Side-chain swaps in a nanobody designed against SdhE

The target was the FAD assembly factor SdhE from Gammaproteobacteria.

Target sequence: MDADRARITWACRRGMLELDLMLEGFMERGYDALPEAERPVFERLLKTGDQQLLAWLMGHEQTDEKEFIHVIKAIRTST

Starting nanobody, numbered sequentially along the chain: QVQLQESGGGLVQAGDSLRLSCAASGRTSDIKGMGWFRQAPGKEREFVAGISWSDGRTHYADFVKGRFTISRDNVKNTVYLQMNSLKPEDTAVYYCAAKARVYTPYYSSIKIYWGQGTQVTVSS

Predicted complex (target, then binder):
């Protein structure tokens, strides 16, 4: 696992079961298909607090942040 | 609101071992993980290893896997990097990092806190 992927995988560990399963699944099944220009956007998304991130990934809320829309969709479709 | 203090760096010869330590203080209950990065002169800071606070799961960059081991003292809020079989190309400033929850007046977020760095120099 290269250093960038290892860093991002570390950042995906939140200690919240549902988030960890979704983000781990995305790293396994969807991350490689994410355009390289959007990988920094994903890292910025991972700085979102757990409750807000879960609400977006579960589809309970829509993000106001235009840059996150495509990455959130990619995560949701990889499960 | 999290302070990090590295120690254990120094000058060693190729093949030697070193153990780095990083103690966290301040709002340590918000820490979700800790790790190590390094930066050689003229290069960008790169990830070395990380450990998750909730379950102790470890993550390593390929270039150090098998030679370096990250570990944690659950009681002391301290992370360690055991560096074995050191090579001249491991020469860098090593930075401790902590990812932690931060609350603002409006929402919560995840922030990365950094130590001041400790120099590791490996001579041939």
């Amino acid at each position: 696992m290269d250093a960038d992927r290892a860093r991002i995988t570390w950042a995906c560990r939140r200690g919240m079961l549902e988030l960890d399963l979704m983000l781990e699944g995305f790293m396994e099944r969807g991350y490689d298909a994410l355009p390289e220009a959007e990988r920094p956007v994903f890292e910025r998304l991972l700085k979102t607090g757990d409750q807000q991130l879960l609400a977006w990934l579960m589809g309970h809320e829509q993000t106001d942040e235009k840059e996150f829309i495509h990455v959130i969709k990619a995560i949701r479709t990889s499960t | 609101q999290v302070q990090l203090q590295e120690s254990g760096g120094g000058l060693v010869q190729a093949g030697d071992s070193l153990r780095l330590s990083c103690a966290a203080s301040g709002r340590t209950s918000d820490i979700k993980g800790m790790g190590w990065f390094r930066q050689a002169p003229g290069k960008e800071r790169e990830f070395v290893a990380g450990i998750s606070w909730s379950d102790g799961r470890t993550h390593y960059a390929d270039f150090v896997k098998g030679r370096f081991t990250i570990s944690r003292d659950n009681v002391k809020n301290t992370v360690y990097l055991q560096m074995n079989s050191l090579k001249p190309e491991d020469t860098a400033v090593y930075y401790c990092a902590a990812k932690a929850r931060v609350y603002t007046p409006y929402y919560s977020s995840i922030k990365i806190y950094w130590g001041q760095g400790t120099q590791v120099t490996v001579s041939s």

All structures, and all gains, losses and ties in binding, were computed rather than measured.

The first design, D55Y in CDR2, underperformed the starting baseline in predicted binding. The binder's Asp55 had formed a salt bridge with target Arg13, whereas tyrosine only grazed target Arg13 and Leu17. Binder Ser54 gained a backbone hydrogen bond to target Arg13, and binder Ile112 met target Trp10, but these apparently did not repay the lost charge pair.

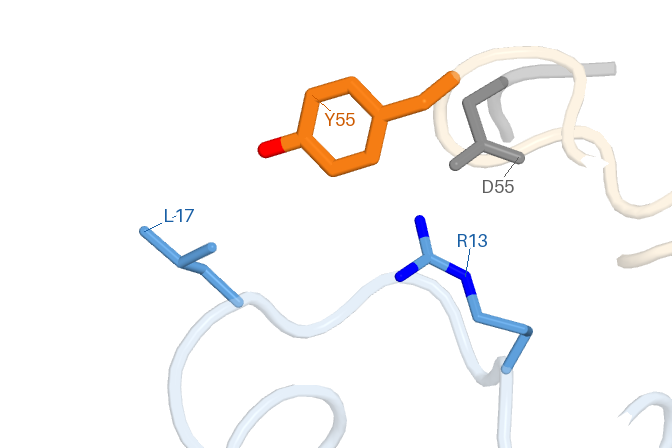
D55Y beside target Arg13 and Leu17, with the old side chain in gray, the new one in orange and target residues in blue. Throughout, dashed lines are the polar contacts of just the one model drawn; the discussion ignores those that don't recur across predictions.

With the baseline as reference, I110A in CDR3 was predicted to bind worse. Alanine kept both the backbone hydrogen bond and the packing with target Lys47, although binder Ser52 lost contact with target Arg13. The smaller side chain may have buried less surface.

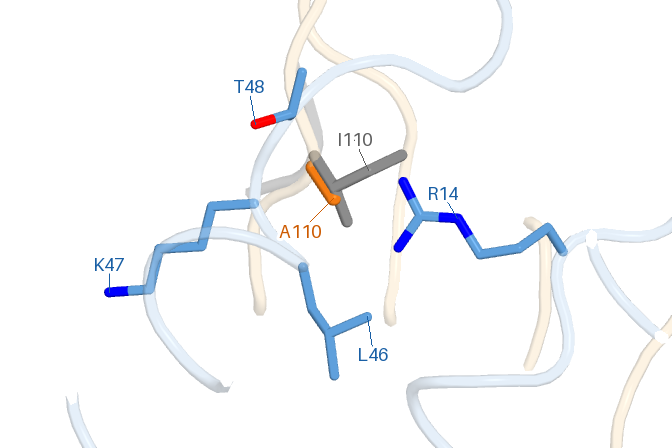
I110A with target Arg14, Leu46, Lys47 and Thr48.

For G33A in CDR1, the computed verdict was far worse binding. The binder's Gly33 had lightly touched target Trp10, and the alanine design could not be placed reliably on the target. There may have been no room for even a methyl group beside the indole ring.

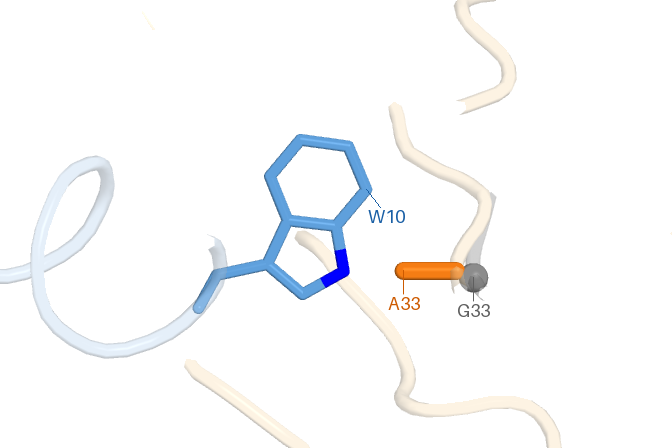
G33A overlaid on the baseline pose, beside target Trp10.

The next swap was H59R in CDR2. It hurt predicted binding severely. The binder's His59 had rested against target Thr9 and Trp10, but arginine gave no trustworthy complex. A compact ring probably suited this surface better than a long cation near target Arg13.

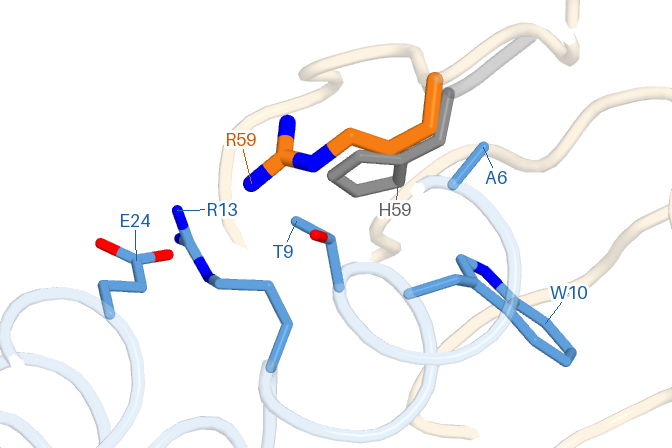
H59R with target Ala6, Thr9, Trp10, Arg13 and Glu24.

With G33M, predicted binding fell sharply. Methionine, like alanine, left the binder without a well-defined binding mode. The same result from a small and a large side chain suggested that glycine was needed for a close approach to target Trp10, or for the loop's shape.

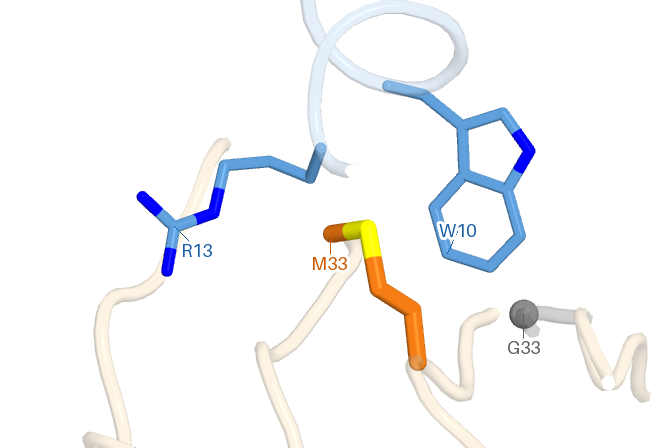
G33M near target Trp10 and Arg13.

The R101E design outperformed the baseline in predicted binding and replaced it. In CDR3, Arg101 had made no consistent target contact, while glutamate lay against target Gly49 and Asp50 and hydrogen-bonded to the latter's backbone. These additions may have helped offset the cost of bringing two negative charges together.

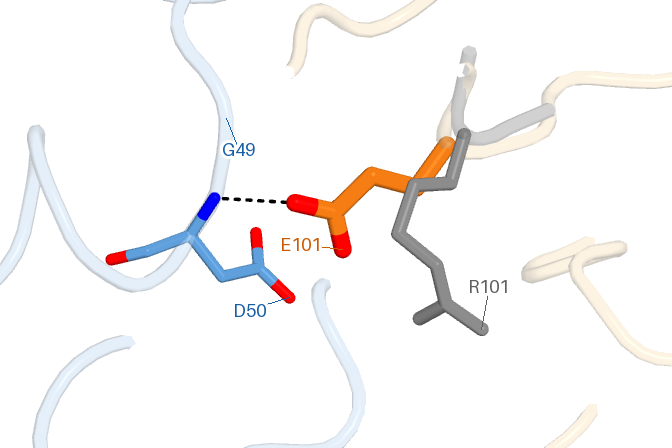
R101E beside target Gly49 and Asp50.

Against this new baseline, R57I in CDR2 was predicted to bind better, and it was carried forward. The binder's Arg57 had formed a salt bridge with target Glu24 but also pressed against the positive target Arg13. Isoleucine merely brushed that arginine, so relief of repulsion seemed to outweigh the lost bridge.

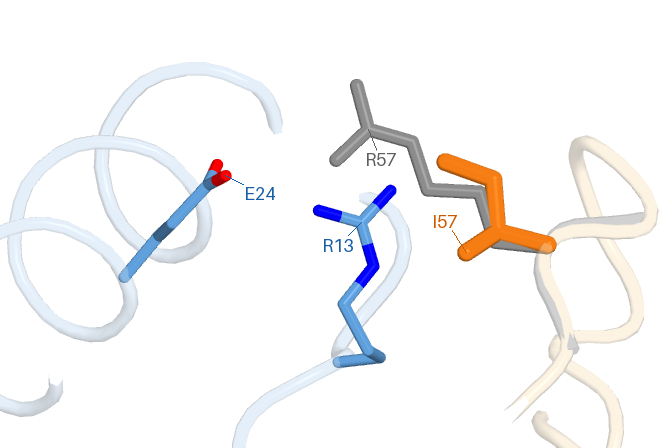
R57I with target Arg13 and Glu24.

For Y107G in CDR3, the prediction was essentially no difference, and the baseline kept its tyrosine. Neither residue made lasting contact with the target, consistent with the ring adding little to the interface.

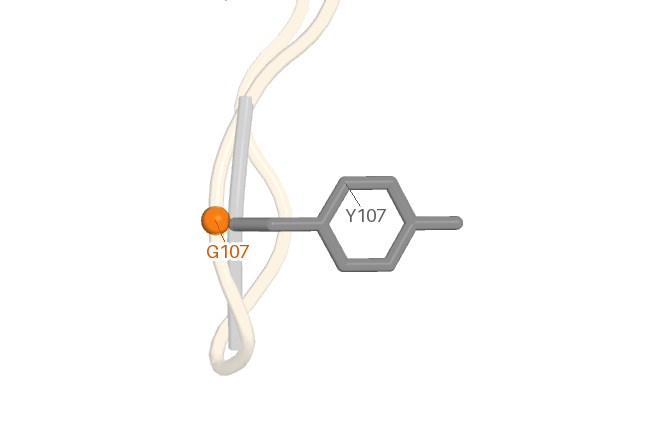
Y107G, with no target residue near enough to be drawn.

Next came S108T in CDR3. It weakened predicted binding. The backbone hydrogen bond to target Gly49 survived, but binder Glu101 no longer packed against that glycine. Threonine's branched side chain may have disturbed the local fit of the loop.

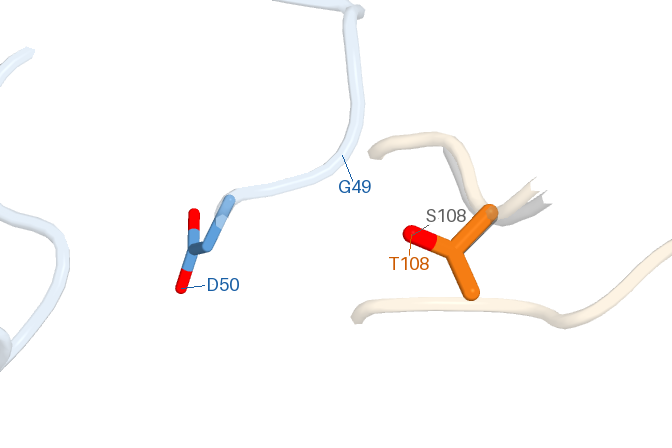
S108T beside target Gly49 and Asp50.

With K99R in CDR3, predicted binding rose, and the swap joined the baseline. Arginine preserved lysine's hydrogen bonds to the backbone of target Trp10 and Arg13, and extended its packing from Trp10 to the adjacent Ala11. Binder Met34 also gained a backbone hydrogen bond to target Trp10, and binder Ser52 settled against target Arg13. The broad, flat guanidinium group plausibly filled this site better while keeping the positive charge.

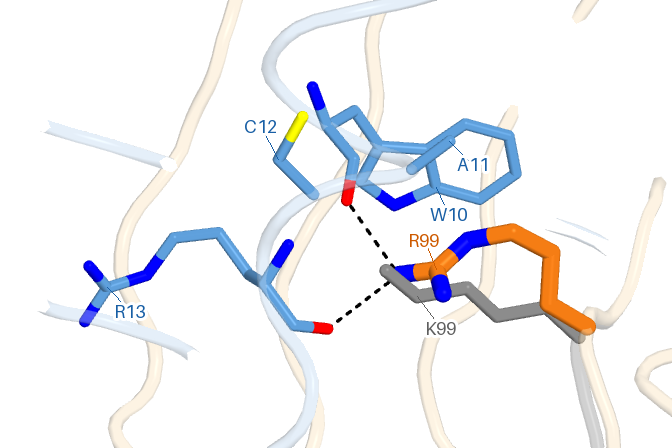
K99R with target Trp10, Ala11, Cys12 and Arg13.

The E101Y design fell far short of the baseline in predicted binding. Tyrosine retained the packing with target Gly49 and Asp50 and the hydrogen bond to the latter's backbone, and it removed the like-charge pairing. Binder Ile110 lost contact with target Arg14, but the contacts did not readily explain so large a drop. Simply reaching this target loop was evidently not enough.

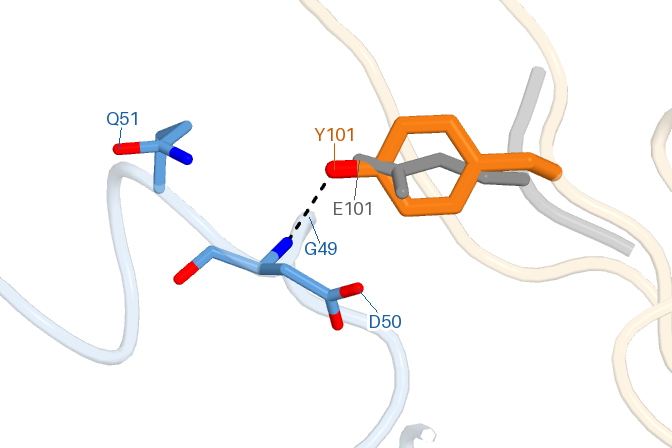
E101Y with target Gly49, Asp50 and Gln51.

Relative to the baseline, S52R in CDR2 was predicted to bind worse. Arginine lay against target Arg13 as serine had, now pairing like charges, and formed salt bridges with target Asp20 and Glu24. Binder Thr58 and His59 gained hydrogen bonds, and His59 reached target Met1 but left target Trp10. Binder Asp55 lost its salt bridge with target Arg13, and binder Lys32 its hydrogen bond to the backbone of target Arg14. The disruption appeared to cost more than the new interactions supplied.

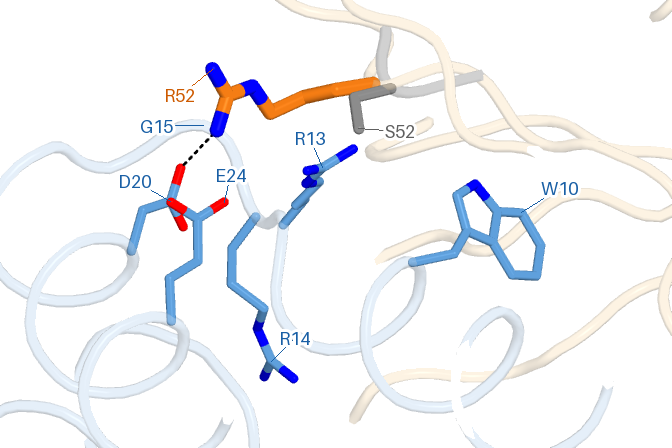
S52R among target Trp10, Arg13, Arg14, Asp20 and Glu24.

For R99G, the computed verdict was much weaker binding. Glycine removed the side chain that had hydrogen-bonded to the target backbone and packed against target Trp10 and Ala11, and no dependable complex emerged. This pointed to binder position 99 as an anchor.

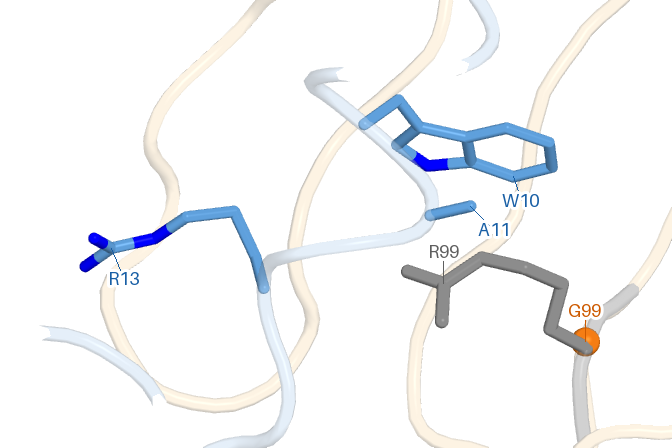
R99G overlaid on the baseline pose, with target Trp10, Ala11 and Arg13.

The following swap was S108K. It reduced predicted binding. As with threonine, the backbone hydrogen bond to target Gly49 remained while binder Glu101 lost its packing there. Since one replacement was neutral and the other charged, added bulk was the likelier shared cause.

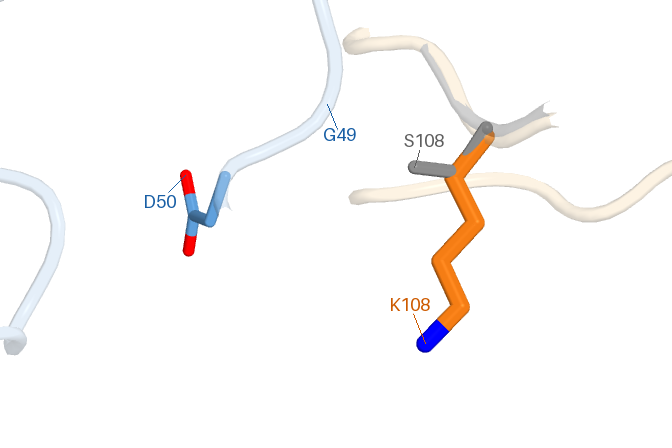
S108K beside target Gly49 and Asp50.

With S54N in CDR2, predicted binding stayed about level, and the swap was not kept. Asparagine packed against target Gly15, which serine had only skimmed, but the closer contact brought no clear benefit.

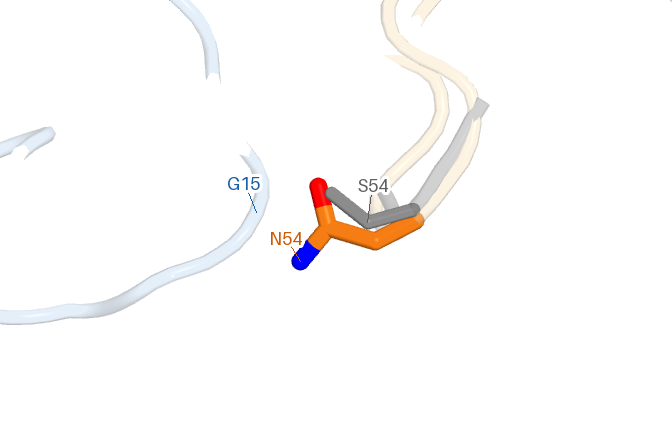
S54N beside target Gly15.

The G50Y design greatly underperformed the baseline in predicted binding. In CDR2, Gly50 had just touched target Trp10, and with tyrosine no convincing arrangement of the two proteins was found. The bulky ring probably claimed space that the tryptophan needed.

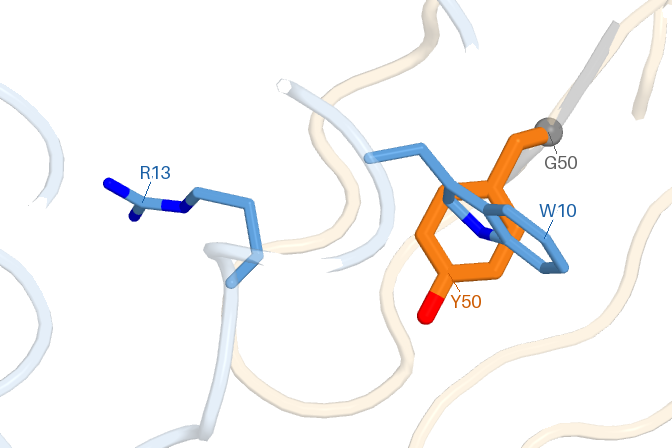
G50Y overlaid on the baseline pose, with target Trp10 and Arg13.

The best design combined R57I, K99R and R101E. Its interface was modelled with confidence, and it was predicted to bind far better than the starting nanobody.

Final sequence: QVQLQESGGGLVQAGDSLRLSCAASGRTSDIKGMGWFRQAPGKEREFVAGISWSDGITHYADFVKGRFTISRDNVKNTVYLQMNSLKPEDTAVYYCAARAEVYTPYYSSIKIYWGQGTQVTVSS

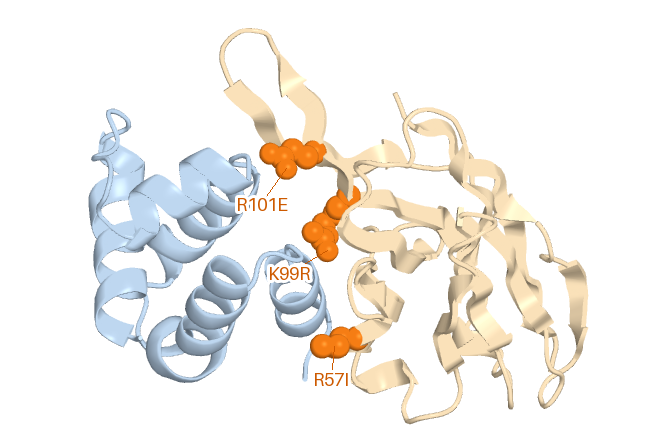
The final complex, with the target in pale blue, the binder in pale orange and the side chains changed by R57I, K99R and R101E as orange spheres.

Overall, the predictions favored a binder that closely surrounded target Trp10. The binder's framework Phe37 and Phe47, which were never varied, packed against it together with His59 and Arg99. Arginine was preferred to lysine at 99 and histidine to arginine at 59, while positions 33 and 50 were best left as glycine. Around target Arg13, the preferred binder residues were an acidic Asp55, a small Ser52 and an uncharged Ile57.

Along the target stretch from Lys47 to Asp50, the predictions favored glutamate at binder position 101, a small serine at 108 and isoleucine over alanine at 110. The last two paired with the target through their backbones, and binder Lys32 supplied a salt bridge to target Asp50. The changes to avoid were side chains at the two glycines, arginine at 52, 57 or 59, tyrosine at 55 or 101, extra bulk at 108, and truncation at 99 or 110.